# Reading the interface between a minibinder and a MarR family regulator

The target, a MarR family transcriptional regulator from Cytophagales: MSDPEFELLDELYFVQSYHYVKESLGWEDQLILETLNSLYRKGLIKCLDTPDEERFDEVDVMEEGKNLFFLATKKGLMAHNAL

The starting binder, 94 residues long: NNHEITEKDALEFIEAVEEVLEEPADEEIKQAIIETLGGKKVLTREDMKGVIRPLMGMESDTLQIERAFREGFKEIGLGETFEKVVSAPRRAQQ

Here is the predicted structure of the unmutated complex.
């Protein structure tokens, strides 16, 4: 797990919007989207269309990520707490 | 003041979570939650993350656990406090 991935997972114990993540971390969009995409492909986060509606179909995080919500999976929280 | 979380509040929180999830928490999980919440006068983001950690031992997924968590804080009169703490970005929280 990279340092950006660790810091981003720390923000996703609760469902959070892209806007919240950007405001909290202060990173440029490219780094946020690449980090979210990496976490998503590893199964460490899930994507949601609303705070209550999980996306189960494949998500293109680089294209759609700014309009989505995110939440760490159990695998993601276990990986975060292992460090 | 009148916002201290008692052991009774922690037990009511656990009962509300168990009801939403339809899943009993084992004794280790209950004790960890009581130790994290009991005696707190001010809840922090780290306190709430500390409550999530033992709940990862339950079978429910993280989205279901978050929903139950919200209901648990509502049951003990801290629903608004919970929402304020989790919705404030880290950079905006002194």
């Amino acid at each position: 797990m990279s340092d950006p991935e660790f810091e981003l997972l720390d923000e996703l114990y609760f469902v959070q919007s892209y806007h919240y993540v950007k405001e909290s971390l202060g990173w440029e969009d490219q780094l946020i989207l690449e980090t979210l995409n990496s976490l998503y492909r590893k199964g460490l986060i899930k994507c949601l269309d609303t705070p209550d509606e999980e996306r189960f179909d494949e998500v293109d995080v680089m294209e759609e990520g700014k309009n989505l919500f995110f939440l760490a999976t159990k695998k993601g929280l276990m990986a975060h707490n292992a460090l | 003041n009148n916002h201290e979380i008692t052991e009774k509040d922690a037990l009511e929180f656990i009962e509300a979570v168990e009801e939403v999830l339809e899943e009993p928490a084992d004794e280790e999980i209950k004790q960890a939650i009581i130790e994290t919440l009991g005696g707190k006068k001010v809840l922090t983001r780290e306190d709430m993350k500390g409550v999530i950690r033992p709940l990862m031992g339950m079978e429910s997924d993280t989205l279901q656990i978050e929903r139950a968590f919200r209901e648990g804080f509502k049951e003990i009169g801290l629903g608004e406090t919970f929402e304020k703490v989790v919705s404030a970005p880290r950079r905006a929280q002194q």

The binder's helices 3, 4 and 5 gather around a target loop carrying Y13, F14 and V15. On one side, helices 3 and 4 and their connecting loop reach target L71, K74 and L77. On the other, the binder's tail lies along target Y20, E23 and S24, near the acidic pair D10 and E11.

Every structure and every verdict on binding here comes from computation, with nothing measured. Each step mutates the incumbent, meaning the best binder so far.

## The tail and the acidic rim

Binder R90 forms salt bridges with target D10 and E11, and its backbone hydrogen-bonds to target S24. Does R90→A give a better binder, a worse one, or an equivalent?

Result: Equivalent, by prediction, so the start remains the incumbent. Alanine keeps the backbone bond and gives up both salt bridges. Charge pairs on a flexible tail may earn little more than the cost of shedding their water.

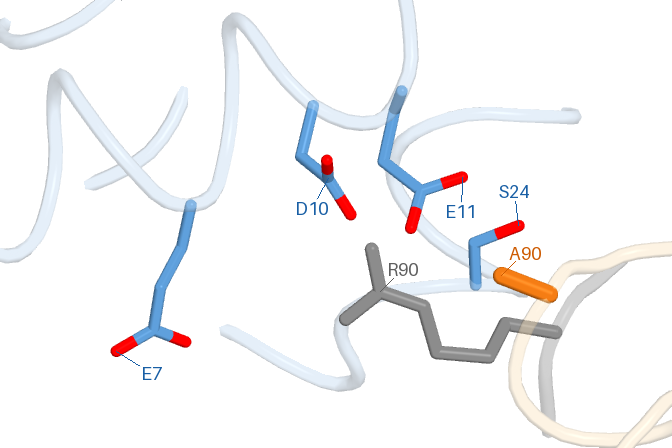
R90→A near target E7, D10, E11 and S24, with the old side chain gray, the new one orange and target residues blue. Dashes in these pictures mark polar contacts in a single prediction; a bond that most other predictions lack is treated as absent in the text.

On helix 4, R67 makes a salt bridge with target D52 and a hydrogen bond to its backbone. Does R67→K retain, exceed or fall short of the incumbent's binding?

Result: It retains the predicted binding and is not adopted. Lysine rests against D52 without either polar interaction, which suggests that neither contributes much.

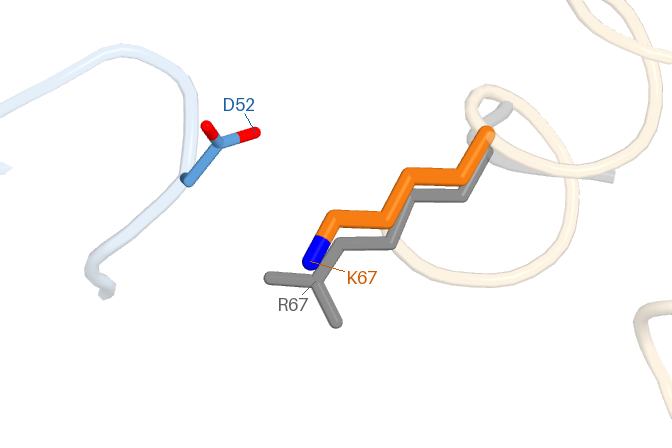
R67→K beside target D52.

Binder S60 bonds through its backbone to target K74, while R90 pairs with the target's two acids. Is S60→A/R90→D affinity-enhancing, affinity-reducing or affinity-neutral?

Result: Neutral in the model, and the incumbent stays. A60 keeps its backbone bond. D90 puts negative charge beside target D10 and E11, and binder R45 loses its salt bridge to E11. Perhaps water screens the repulsion.

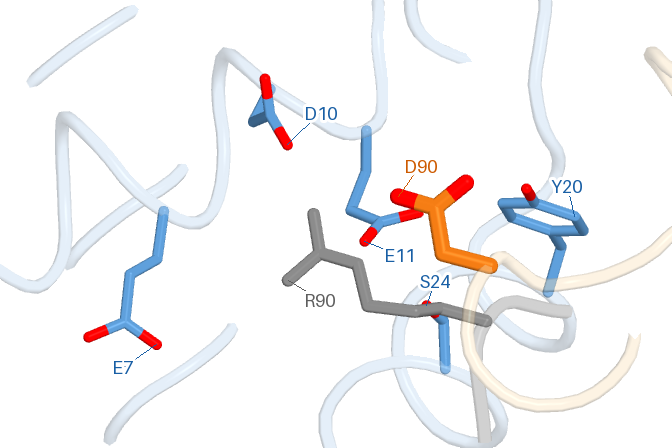
R90→D near target E7, D10, E11, Y20 and S24.

In the tail, A88 only grazes target Y20. Does A88→F weaken or strengthen the association?

Result: It is predicted to do neither, and is set aside. Two aromatic rings can stack, but this phenylalanine makes hardly more contact with Y20 than alanine does.

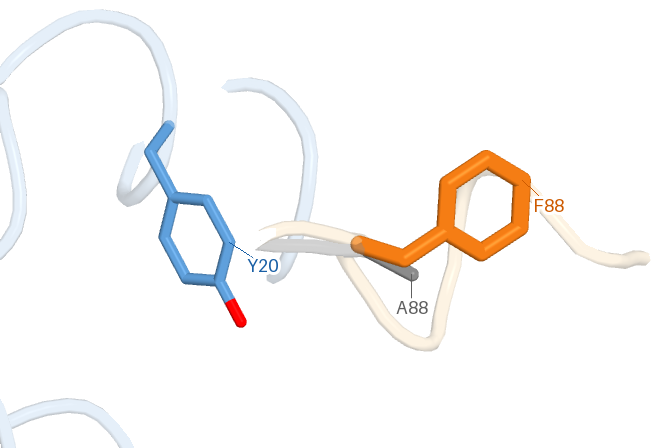
A88→F beside target Y20.

Next along the binder, P89 lies against target Y20, E23 and S24. Does P89→S compromise binding?

Result: No, its computed binding matches that of the incumbent, which stays. Serine leaves that patch and just brushes target P51. Binder R45 and R67 also lose their salt bridges, and R45 its bond to target Y20. The contacts do not explain why these losses cost so little.

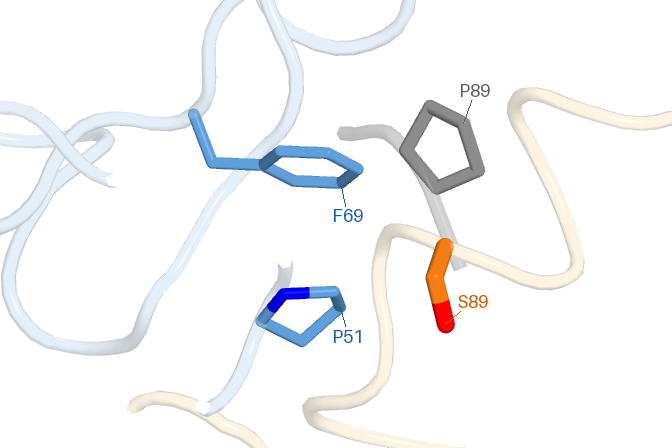
P89→S with the target's P51 and F69, the old binder superimposed on the new pose.

## Polar contacts on either flank

Binder R53 packs against target N81 and hydrogen-bonds to it, while D61 sits at the edge of contact with target K46 and K74. Does R53→G/D61→Y make the binder bind better?

Result: No, predicted binding is far worse, and the pair is dropped. The binder cannot be placed reliably, so there are no new contacts to read. Glycine may destabilise helix 3, and tyrosine removes an acid near two lysines, but their effects cannot be separated.

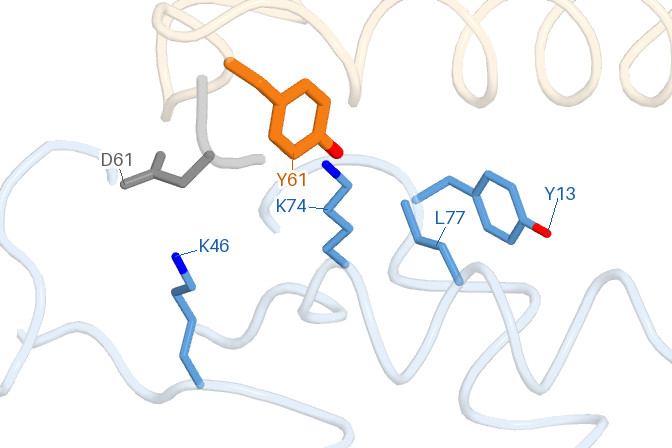
D61→Y with target Y13, K46, K74 and L77.

Return to binder R90 and its salt bridges with target D10 and E11. Is the R90→H variant better, worse or equivalent?

Result: Equivalent in the prediction, leaving the incumbent in place. Histidine hydrogen-bonds to target E11 and keeps the backbone bond to target S24. With alanine, aspartate and histidine all tolerated, this side chain seems to matter little.

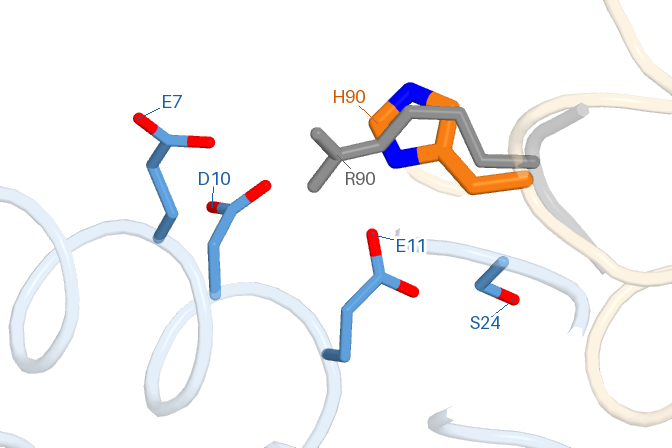
R90→H near target E7, D10, E11 and S24.

Binder A88 still makes only glancing contact with target Y20. Does A88→E retain, exceed or fall short of the incumbent's binding?

Result: It exceeds it in the model and becomes the incumbent. The E88 backbone hydrogen-bonds to Y20, binder A92 makes a backbone bond with target S24, and binder R91 lifts off target S24, L25 and G26. Since the new bonds use the main chain, glutamate may act indirectly, by changing how the tail lies.

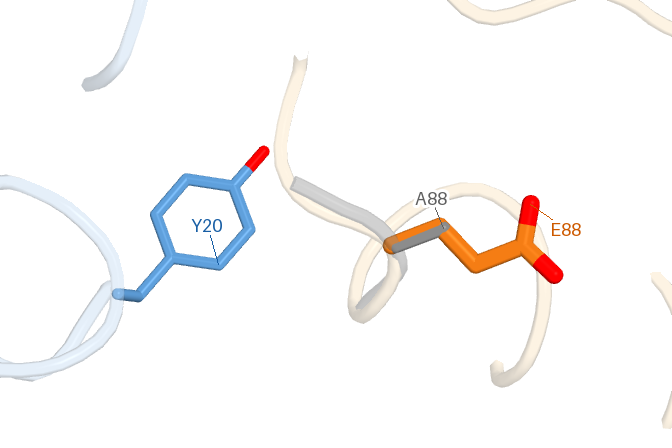
A88→E beside target Y20.

## Helix 3 and the loop beside target K74

Binder I52 rests on target Y13 and F14. Binder M56 touches target L77 and bonds through its backbone to target K74. Does I52→V/M56→L enhance affinity, reduce it or leave it alone?

Result: It enhances predicted affinity, and both mutations are carried forward. Valine keeps both aromatic contacts, while leucine keeps methionine's partners and adds target M78. The compact, branched side chains may seat helix 3 more snugly, though neither can claim the gain alone.

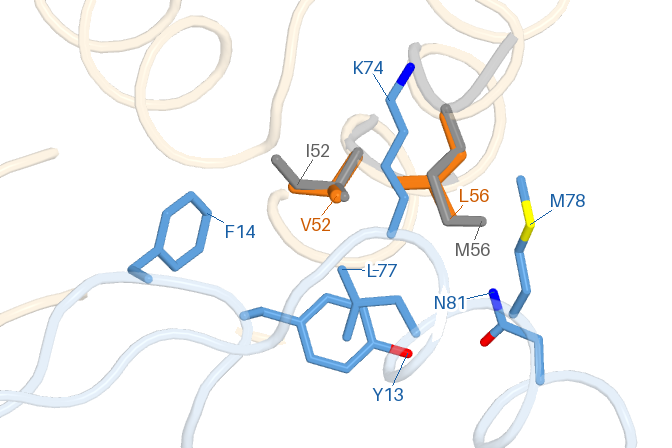
I52→V/M56→L with target Y13, F14, K74, L77, M78 and N81.

In the binder's loop, M58 engages target K74 through a backbone hydrogen bond. Does M58→D weaken or strengthen the association?

Result: It weakens the modelled association, so methionine stays. An acid near a lysine sounds attractive, yet D58 makes only the same backbone bond, and the distant binder E88 loses its bond to target Y20. Methionine may help shape the loop, but the local contacts offer no explanation.

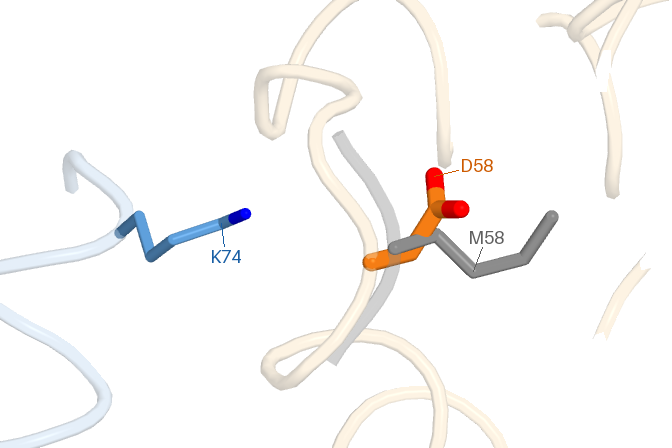
M58→D beside target K74.

Binder R53 hydrogen-bonds to target N81, and on helix 4, L63 nestles against target L48 and L71. Does R53→L/L63→V compromise binding?

Result: Yes, predicted binding suffers, and neither is kept. L53 touches target Y13 and N81 but cannot supply the hydrogen bond. The shorter V63 keeps L71 and trades L48 for target K46. Either the lost bond or the poorer hydrophobic fit could be responsible.

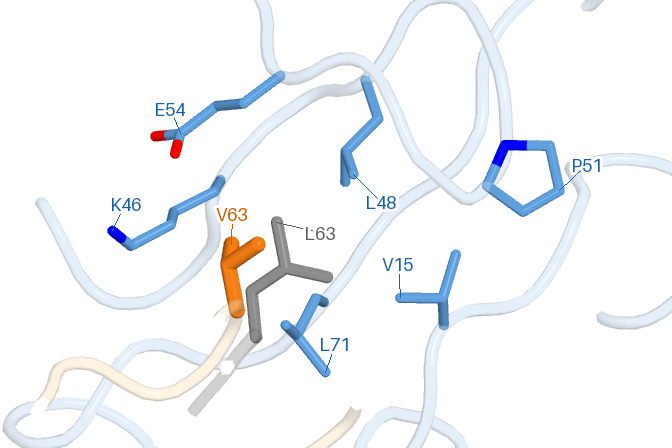
L63→V with target V15, K46, L48, P51, E54 and L71.

Binder E59 scarcely reaches target K74. Does E59→D improve binding?

Result: No, computed binding stays about the same, and the incumbent stands. Aspartate is just as marginal to K74, so shortening the acid probably has little to disturb.

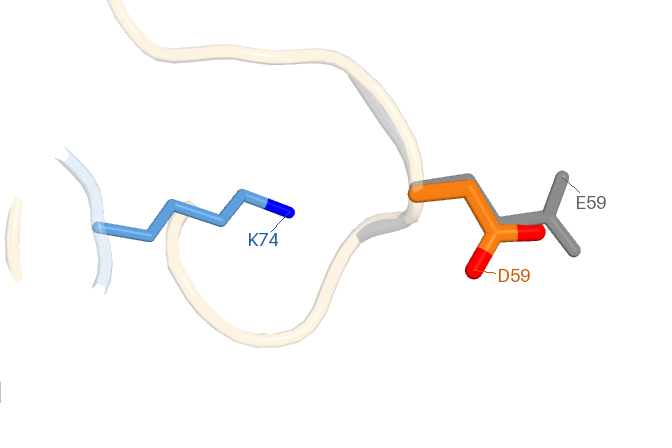
E59→D beside target K74.

## Around the target's aromatic loop and K74

Binder R45 holds target E11 by a salt bridge and a bond to its backbone, and also hydrogen-bonds to target Y20. On helix 5, V86 touches target F14 and bonds through its backbone to target Q16. Does R45→K/V86→I give a better, worse or equivalent binder?

Result: A better binder by prediction, and the new incumbent. Lysine keeps only the Y20 bond, isoleucine keeps both of valine's contacts, and binder R91 gains contact with target E23. The extra carbon at 86 may fill space beside F14, although the pair does not reveal which mutation helps.

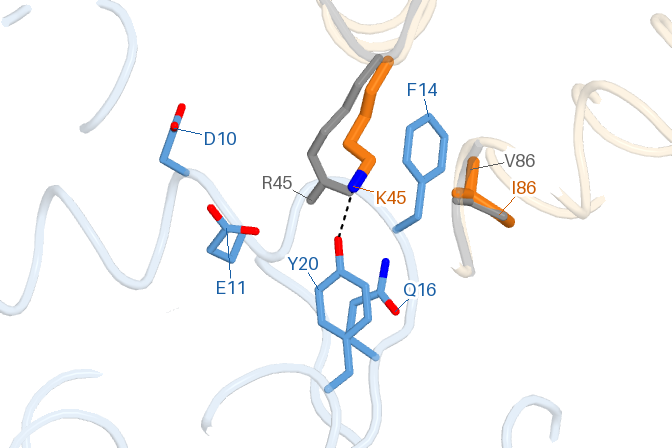
R45→K/V86→I with target D10, E11, F14, Q16 and Y20.

Consider binder E59 again, on the fringe of target K74. Does E59→Y retain, exceed or fall short of the incumbent's binding?

Result: It retains the expected binding and is not taken up. Tyrosine also hardly meets K74. Binder M58, S60 and T62 lose their contacts with that lysine while L56 gains one, suggesting that the loop has some freedom in how it sits.

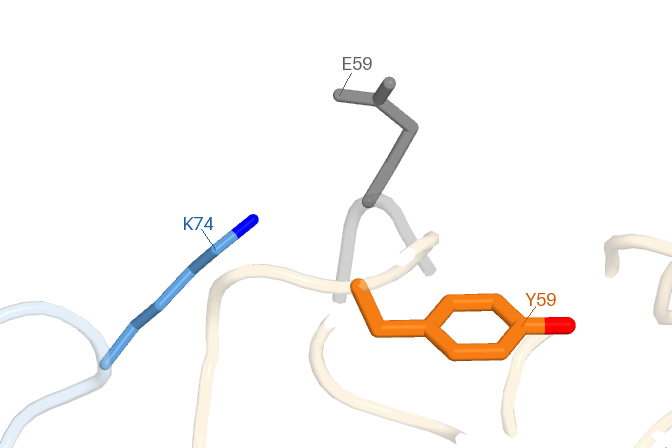
E59→Y beside target K74.

Binder V52 sits against the rings of target Y13 and F14. Is V52→R affinity-enhancing, affinity-reducing or affinity-neutral?

Result: Affinity-reducing in the model, so valine stays. Arginine touches both rings, reaches target L77 and hydrogen-bonds to the Y13 backbone, while a backbone bond to target K74 shifts from binder L56 to E59. The added contacts probably fail to repay the cost of putting a bulky charge in a hydrophobic patch.

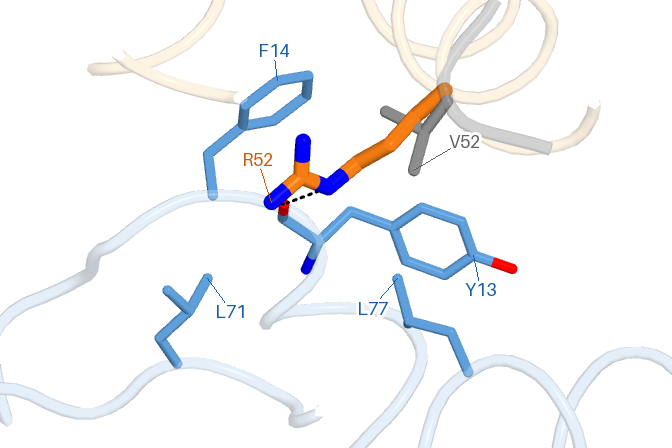
V52→R with target Y13, F14, L71 and L77.

On the binder's helix 4, F69 leans on target F14. Does F69→M weaken or strengthen the association?

Result: It strengthens the predicted association and joins the incumbent. Methionine still packs against F14, and binder R53 now touches and hydrogen-bonds to target Y13. A flexible side chain may fit around F14 more easily than a rigid ring, letting helix 3 settle too.

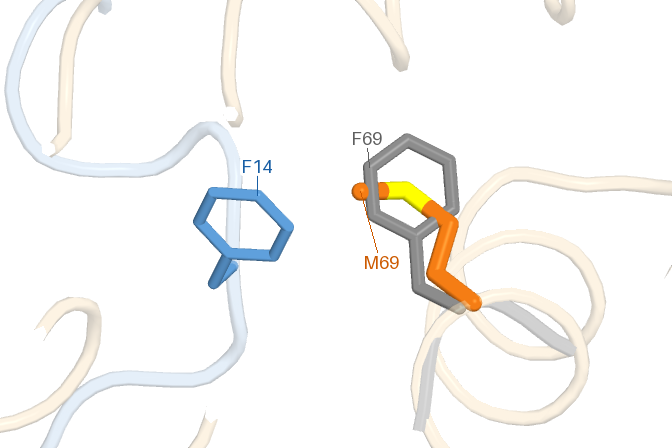
Binder F69→M beside target F14.

## The whole interface

The best design carries R45→K/I52→V/M56→L/F69→M/V86→I/A88→E and is predicted to bind far better than the start.

Its sequence: NNHEITEKDALEFIEAVEEVLEEPADEEIKQAIIETLGGKKVLTKEDMKGVVRPLLGMESDTLQIERAMREGFKEIGLGETFEKVISEPRRAQQ

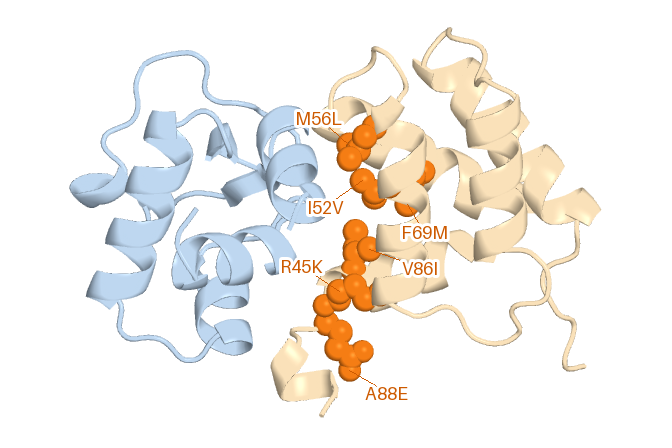
The final complex, with the target pale blue, the binder pale orange and side chains that differ from the start as orange spheres.

So what does this target want? The predictions favor a hydrophobic cradle for target F14, built from binder M48, V52, M69, F82 and I86, with L56 against target L77. Aliphatic side chains suit positions 52, 56, 69 and 86, though of these only the gain at 69 comes from a single mutation. On helix 4, L63 covers target L48 and L71, while T62 and E66 hydrogen-bond to the target backbone at A72 and V15. Those two polar residues are never varied, so their value is inferred from the structure.

Around this core, the predictions favor lysine at binder position 45, arginine at 53 to reach target Y13 and N81, methionine at 58, and glutamate at 88, even though its bond to target Y20 is absent from the final model. Binder positions 59, 67, 89 and 90 tolerate the substitutions tried, and the salt bridges from 67 and 90 appear dispensable. The predictions argue against a large charged residue at 52, aspartate at 58, and giving up R53 along with either D61 or L63.